The surface covered by the binder was a mostly helical patch of a Cro/CI family transcriptional regulator from Comamonadaceae, a protein of a family that typically binds DNA. The patch was largely greasy, with a tryptophan at its center and a few polar groups around it. The binder was an antibody Fv, one heavy and one light variable domain. Everything said here about structure or binding was computed, and none of it was measured.

Target sequence: MKKQDAIDRAGSSAALARILGIAPAAISQWGEQVPSARVWQLQVLKPEWFSQRKPSIVAPDEISRASGSELSHEVSPCR

Starting design, heavy then light chain: VH: QVQLVQSGAEVKKPGSSVKVSCKASGGTFRSYAISWVRQAPGQGLEWMGSINPIYDVPNYAQKFQGRVTITADESTSTAYMELSSLRSEDTAVYYCARLVRGAFAHWGQGTLVTVSS VL: DIQMTQSPSSVSASVGDRVTITCRASQGVGKYLNWYQQKPGKAPKLLIYAASTLQSGVPSRFSGSGSGTDFTLTISSLQPEDFATYYCQQILLLPTFGQGTKVEIK

Structure prediction before any mutation:
């Protein structure tokens, strides 16, 4: 999981820090990837982030932008 | 219904490696992290690590870092756990478990690995 | 790592007894705590998740309570099939289990 994708889904670096219960400075010290332990934590705290194909590319004003495909629980990219 | 079916029991010598498989059926393999949990005879449960198939990125417990490798093959809906440099204290039942809504709701039947000379 | 400590290590009880098992986390885990039952030779079975939510198919005599660092599993009226080992598990960070509590027939 890319750091920027997680920041985008949370809305900001500060919002991501609040979700994870860490200081915002900790996030700025990450490399390009979310540390694997934090990916686990996000899987527990934000399971909806892990149920959709490539949702990291979707803008904050997400509505029926994926209107050419069905969104359902447990949808995979290979459907 | 979801089923997790593991590979059969193994007898290994110290210093060798073991690779246990966990095949998922009856659900979306990609949507759920697979964890590995072991239990030595008469002992408690010990989480070893996990993988989320979407990101193909494993997590390992500190104790097993450097000895365990967890992988997933989406085409066969199968996760694998490989433990290297085996010792007698690695004798245990190894379970796979699937994370669903913050809990291990589905478990494999367990795989006994015996490490002896 | 978050250490999980269960108490007691074992309990000897009779059918019909109320059994209480406690679990303490070394740091706060919110409500991200699960309880499992395990019988000899079997995989663990999920009983309770999110501290207090009963898993589908689990009898209502099981209940869970607590948040943060202190949690309790209660069996209101022990049945013969409840003799097993019980584990708590935090899942907020990388998962860790308590050491287990064995419930035995008196």
């Amino acid at each position: 999981m890319k750091k920027q994708d997680a920041i985008d889904r949370a809305g900001s670096s500060a919002a991501l820090a609040r979700i994870l219960g860490i200081a915002p400075a900790a996030i700025s010290q990450w490399g390009e990837q979310v540390p694997s332990a934090r990916v686990w934590q996000l899987q527990v705290l934000k399971p909806e982030w892990f149920s959709q194909r490539k949702p990291s590319i979707v803008a904050p004003d997400e509505i029926s932008r994926a209107s050419g495909s069905e969104l359902s629980h447990e949808v995979s990219p290979c459907r | 219904q979801v089923q997790l079916v593991q590979s059969g029991a193994e007898v290994k010598k110290p210093g060798s490696s073991v690779k246990v498989s966990c095949k998922a059926s009856g659900g979306t393999f990609r949507s759920y992290a697979i964890s590995w949990v072991r239990q030595a005879p008469g002992q408690g449960l010990e989480w070893m690590g996990s993988i989320n198939p979407i990101y193909d990125v494993p997590n390992y417990a500190q104790k097993f870092q450097g000895r365990v490798t967890i992988t997933a093959d989406e085409s066969t809906s199968t996760a694998y756990m490989e433990l290297s440099s085996l010792r007698s204290e690695d004798t245990a039942v190894y379970y796979c478990a699937r994370l669903v809504r913050g809990a291990f709701a589905h478990w494999g039947q367990g795989t006994l690995v015996t490490v002896s000379s | 790592d978050i250490q999980m400590t269960q108490s007691p290590s074992s309990v000897s009880a009779s059918v019909g007894d109320r059994v209480t098992i406690t679990c303490r986390a070394s740091q706060g885990v919110g409500k991200y705590l699960n309880w499992y039952q395990q019988k000899p030779g079997k995989a663990p079975k999920l009983l309770i998740y999110a501290a207090s939510t009963l898993q589908s198919g689990v009898p209502s005599r099981f209940s869970g309570s607590g948040s943060g660092t202190d949690f309790t599993l209660t069996i209101s009226s022990l049945q013969p099939e409840d003799f097993a080992t019980y584990y708590c598990q935090q899942i907020l960070l990388l998962p860790t289990f308590g050491q287990g509590t064995k419930v035995e027939i008196k």

Residues were numbered sequentially along each chain, not by an antibody scheme.

In the starting model, target Trp40 sat between the two chains. Heavy Trp47, Ser50, Leu99 and Phe104 packed against it, as did light Ile91, Leu94 and Pro95. The backbones of light Ile91 and Leu93 also hydrogen-bonded to Trp40. To one side, light Tyr32 covered target Val44 and Leu45. To the other, heavy Ile54 and Tyr55 lay on target Phe50, Tyr55 also met target Met1, and heavy Asn59 rested on target Ser36.

The first design combined two substitutions, heavy Tyr32Phe + light Tyr32Ser. The modelled interface deteriorated relative to the starting design, which stayed in place. Heavy Tyr32, in CDR-H1, had made no lasting contact with the target. Light Tyr32, in CDR-L1, had packed on target Val44 and Leu45. The new model was too uncertain for its contacts to be read. Serine is small and polar, so it probably could not replace the tyrosine ring over those two greasy residues, but the pair was tested together and neither substitution could be blamed alone.

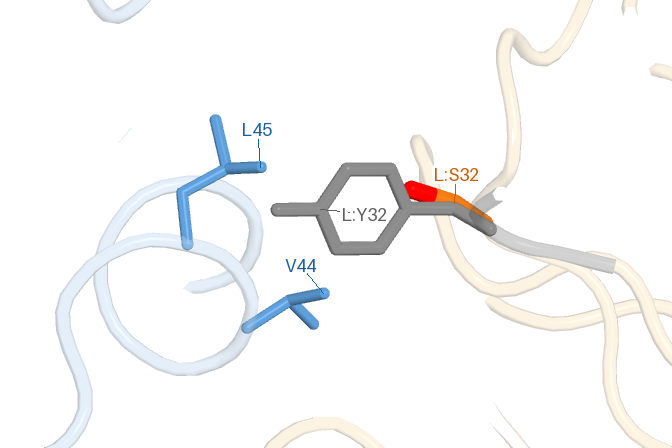
Close-up of light Tyr32Ser beside target Val44 and Leu45, with the old side chain in gray, the new one in orange and the target's residues in blue. Dashes in these pictures mark polar contacts in a single prediction; the text follows the consensus of the predictions, so the two can differ.

The next design carried light Ile91Met, in CDR-L3. The modelled interface deteriorated sharply, and the starting design remained the best design so far. Ile91 had packed on target Trp40 and Val44 while its backbone hydrogen-bonded to Trp40. With methionine, the model gave no placement reliable enough to show what replaced those contacts. Both side chains are greasy, so the likelier problem was shape: methionine is longer and more flexible than the compact, branched isoleucine.

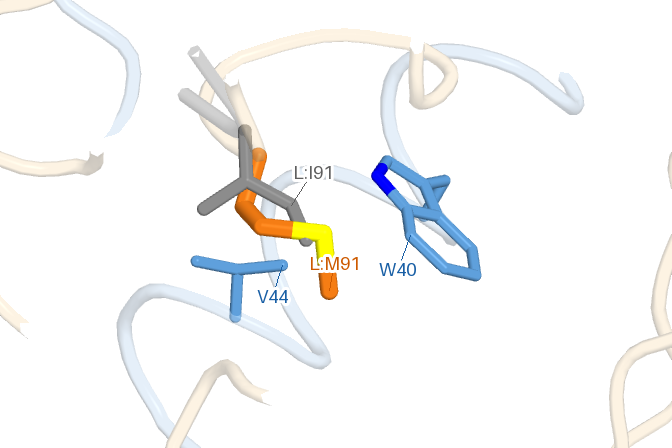
Close-up of light Ile91Met beside target Trp40 and Val44.

Heavy Ser50Met followed, in CDR-H2. The modelled interface deteriorated, and the substitution was dropped. Ser50 was a small residue lying directly against target Trp40. The methionine model was not settled enough to trust in detail. A plausible reading is that there was little spare room beside the tryptophan for a much larger side chain.

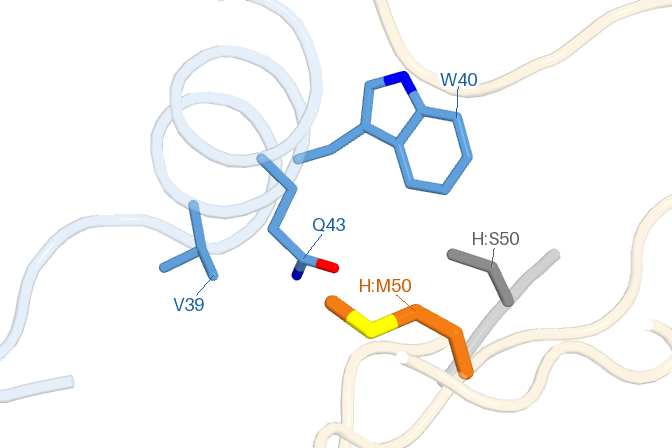
Close-up of heavy Ser50Met near target Val39, Trp40 and Gln43.

Light Leu94Asp came next, in CDR-L3. The modelled interface deteriorated sharply, so the starting design was kept again. Leu94 had packed on target Ala37 and Trp40, both nonpolar. Aspartate is shorter and negatively charged, and it probably suited that greasy contact poorly. No dependable new contacts could be read from the model.

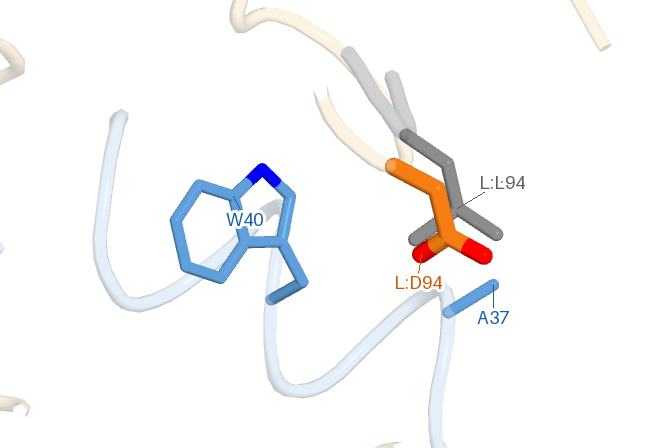
Close-up of light Leu94Asp beside target Ala37 and Trp40.

Light Tyr32Met returned to the CDR-L1 tyrosine, this time alone. The modelled interface deteriorated, and the tyrosine stayed. It had been packing on target Val44 and Leu45, and the new model did not show with any confidence what methionine did there. Since methionine is itself greasy, nonpolar character was apparently not enough, and the aromatic ring seemed to matter.

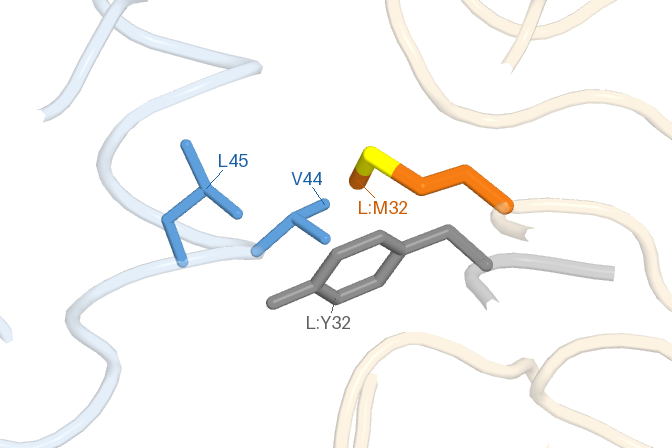
Close-up of light Tyr32Met beside target Val44 and Leu45.

Light Leu93Phe was then made in CDR-L3. The modelled interface improved greatly, and this became the best design so far. Yet little changed at the position itself: the backbone of residue 93 hydrogen-bonded to target Trp40 both before and after, and the new ring showed no packing of its own on the target. Elsewhere, heavy Asn52 gained packing on target Gln43. These contacts did not account for so large a gain.

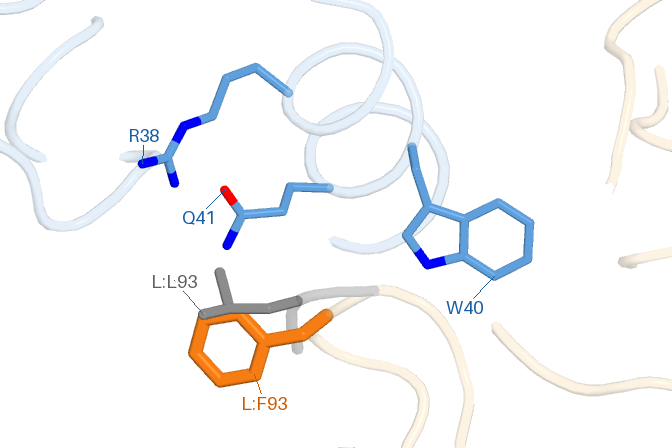
Close-up of light Leu93Phe near target Arg38, Trp40 and Gln41.

With Phe93 in place, light Leu92Pro was made next door. The modelled interface deteriorated, and Leu92 was retained. In the best design so far, Leu92 had packed on target Leu45. Proline lost that packing and made only slight contact with target Trp40, Gln41 and Val44. Its smaller, more rigid side chain probably could not fill the space leucine had filled.

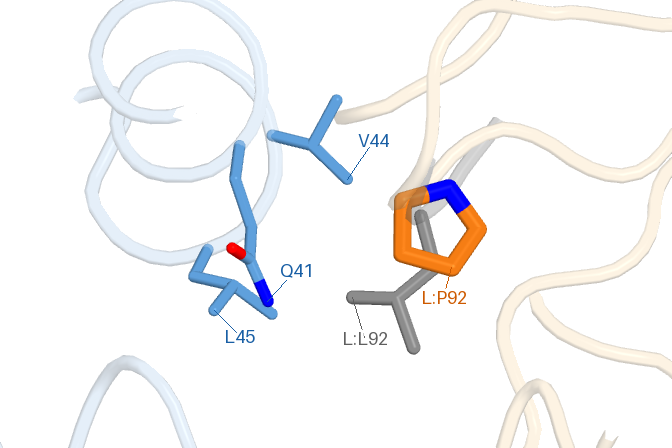
Close-up of light Leu92Pro near target Gln41, Val44 and Leu45.

Heavy Ala33Gly, in CDR-H1, removed a single methyl group. The modelled interface held about level, so the substitution was not carried forward. Ala33 had only grazed target Trp40 and Gln43, and glycine made no lasting contact. Nearby, heavy Leu99 gained packing on Gln43 while heavy Asn52 lost it. So little side chain was removed that a nearly neutral result was unsurprising.

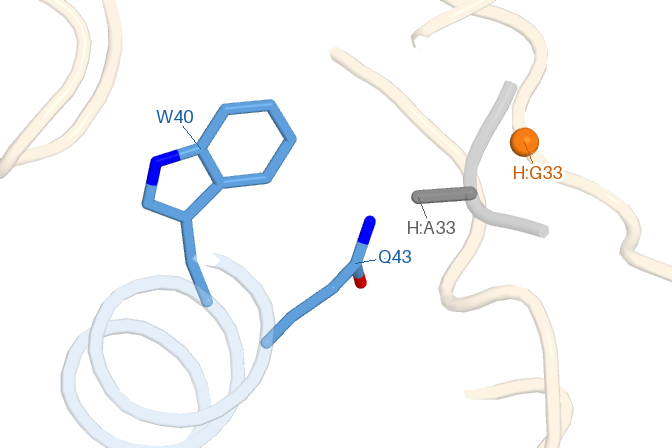
Close-up of heavy Ala33Gly near target Trp40 and Gln43.

Light Leu92Phe tried a large aromatic residue where proline had been tried. The modelled interface deteriorated, and leucine stayed once more. Phenylalanine kept the packing on target Leu45, and the backbone at this position gained a hydrogen bond to target Gln41. On contacts alone the design should have done at least as well, so the listed contacts did not explain the loss.

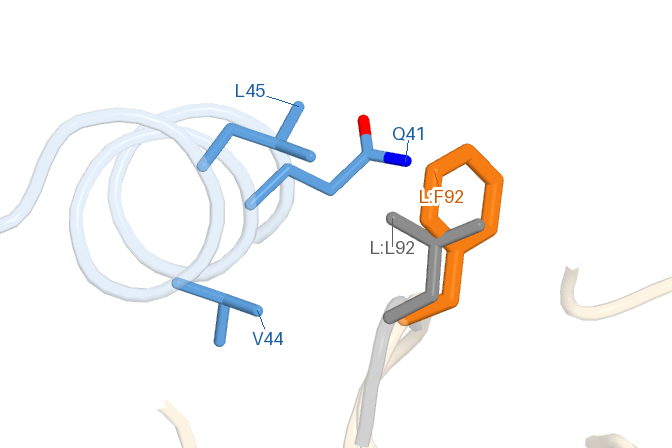
Close-up of light Leu92Phe near target Gln41, Val44 and Leu45.

Light Pro95Val was made at the far end of CDR-L3. The modelled interface was essentially unchanged, and proline was kept. Both residues packed on target Trp40. The backbone hydrogen bond to Trp40 passed from light Phe93 to light Leu94, so one was exchanged for another. Proline and valine are both compact and nonpolar, which probably made them interchangeable here.

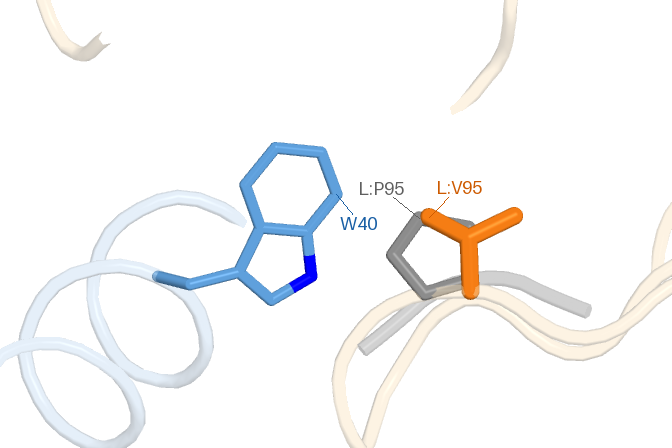
Close-up of light Pro95Val beside target Trp40.

The next design paired heavy Ile54Phe + heavy Arg101Lys. The modelled interface improved, and both substitutions were carried forward in the new best design so far. In the design before it, Ile54, in CDR-H2, had only brushed target Arg53. Phe54 packed on target Phe50, Ser51 and Gln52. Residue 101, in CDR-H3, had no lasting target contact as arginine or as lysine, and its positive charge was preserved. The binder also shifted: heavy Asn52 moved its packing from target Gln43 to Phe50, and heavy Val57 reached target Val39. The larger aromatic ring at 54 was the likelier source of the gain, but the two substitutions were never separated.

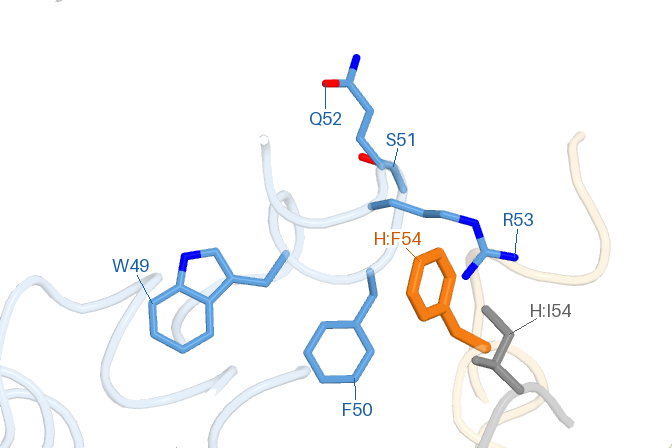
Close-up of heavy Ile54Phe near target Trp49, Phe50, Ser51, Gln52 and Arg53.

Heavy Ala33Phe revisited the CDR-H1 alanine with a much larger residue. The modelled interface deteriorated, and alanine was kept. The new ring did pack on target Trp40 and Gln43, where alanine had made only slight contact, and heavy Trp47 and Asn59 gained packing on Trp40. But the binder shifted, and heavy Ser50 lost Trp40, heavy Asn52 lost target Phe50, and heavy Tyr55 lost target Met1. The bulk of phenylalanine probably displaced neighbors whose contacts were worth more than its own.

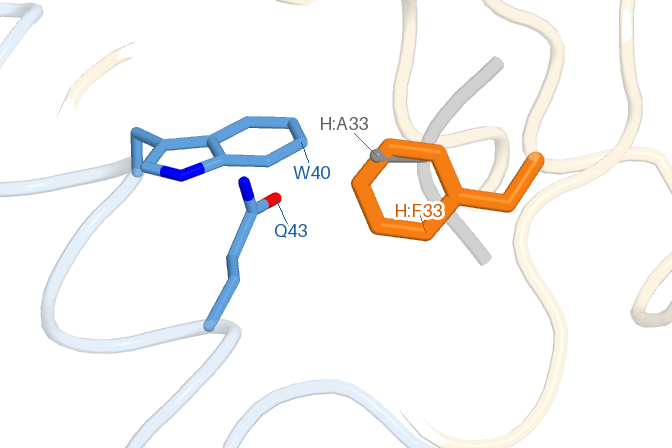
Close-up of heavy Ala33Phe beside target Trp40 and Gln43.

Light Ile91Met was tried again, now on the improved background. The modelled interface deteriorated sharply, as it had before, and isoleucine stayed. This time the model could be read. Met91 kept the backbone hydrogen bond to target Trp40 and still packed on it, but no longer packed on target Val44. The binder shifted as well: heavy Ser50 lost its packing on Trp40, heavy Asn52 its hydrogen bond to target Gln43, and heavy Phe54 its packing on target Ser51. This fitted the earlier inference that methionine's longer, more flexible shape was the difficulty.

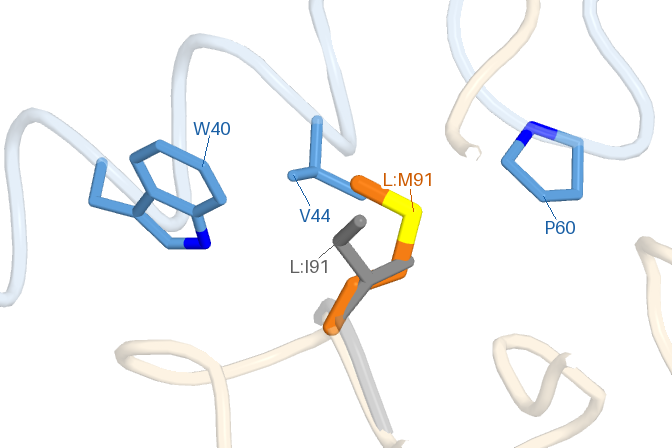
Close-up of light Ile91Met near target Trp40, Val44 and Pro60, with the old binder laid onto the new pose.

Heavy Asn52Thr was made in CDR-H2. The modelled interface improved, and the threonine design became the best design so far. Asn52 had hydrogen-bonded to target Gln43 and packed on target Phe50. Thr52 kept both contacts and added packing on target Val39 and Gln43, while heavy Ser31 gained packing on target Ser51. Threonine carries both a hydroxyl and a methyl group, which probably suited a spot where polar Gln43 lay close to greasy Val39 and Phe50.

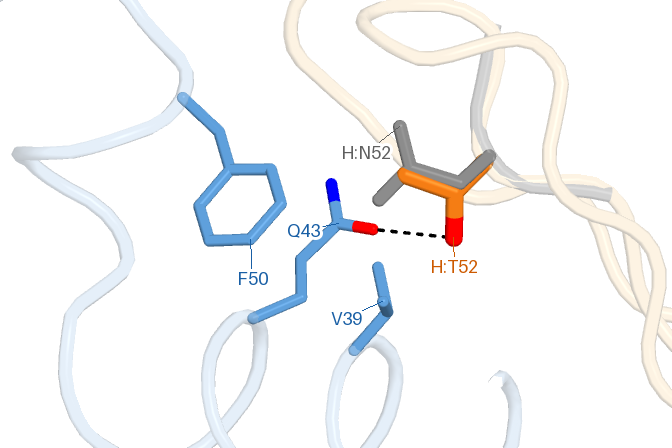
Close-up of heavy Asn52Thr near target Val39, Gln43 and Phe50, with the old binder laid onto the new pose.

Heavy Phe104Leu was made in CDR-H3. The modelled interface deteriorated sharply, and phenylalanine was kept. Phe104 had packed on target Trp40, whereas Leu104 made no lasting contact with the target. The binder shifted, and heavy Ser31 lost its hydrogen bonds to target Gln43 and to the backbone of target Phe50, along with its packing on Ser51. Leucine is greasy but smaller and not aromatic, so it probably could not stand in for the ring against Trp40.

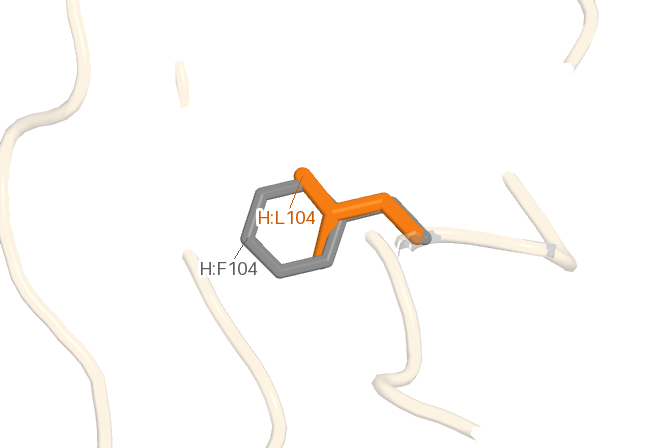
Close-up of heavy Phe104Leu, with the old binder laid onto the new pose and no target residue close enough to be drawn.

The overall best was therefore the design with heavy Asn52Thr, heavy Ile54Phe, heavy Arg101Lys and light Leu93Phe. Its modelled interface was far better than that of the starting design, and its predicted pose was a confident one. Whether it binds in reality remained unknown.

Final design, heavy then light chain: VH: QVQLVQSGAEVKKPGSSVKVSCKASGGTFRSYAISWVRQAPGQGLEWMGSITPFYDVPNYAQKFQGRVTITADESTSTAYMELSSLRSEDTAVYYCARLVKGAFAHWGQGTLVTVSS VL: DIQMTQSPSSVSASVGDRVTITCRASQGVGKYLNWYQQKPGKAPKLLIYAASTLQSGVPSRFSGSGSGTDFTLTISSLQPEDFATYYCQQILFLPTFGQGTKVEIK

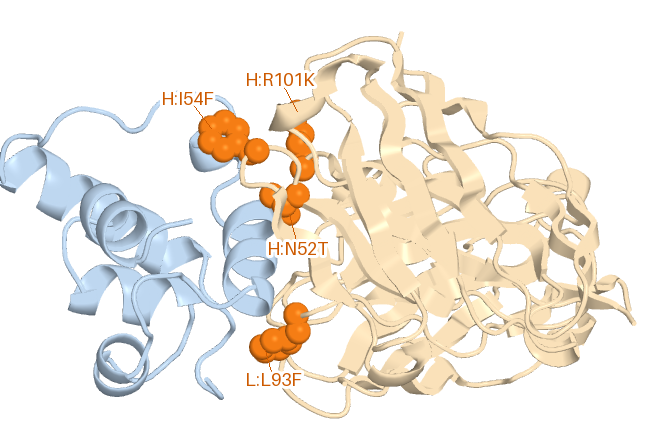
The whole final complex, with the target in pale blue, the binder in pale orange and the side chains that differ from the start as orange spheres.

Taken together, the predictions favored a binder that enclosed target Trp40 with nonpolar side chains from both chains. Heavy Phe104 appeared to need its aromatic ring, since leucine lost the contact. Light Ile91 was best left as isoleucine, since methionine failed on two backgrounds. Light Leu94 favored a greasy residue over a negative charge, and light position 95 accepted either proline or valine. Heavy Ser50 was better small than replaced by methionine.

Around that center, light Tyr32 was favored over target Val44 and Leu45: methionine was worse there by itself, and serine was worse in a pair. Light Leu92 did better than either proline or phenylalanine against Leu45. At heavy position 33, alanine and glycine were about equal, while phenylalanine cost more than it gained.

Toward target Phe50, the predictions favored threonine at heavy 52, which could meet both Gln43 and its greasy neighbors. They also favored phenylalanine at heavy 54, though that gain was shared with Arg101Lys and remained unproven for either alone. Phenylalanine at light 93 was strongly favored for reasons the contacts did not reveal. The changes to avoid were a charge against the greasy patch, extra bulk at tight positions near Trp40, and the loss of an aromatic ring that already covered the target.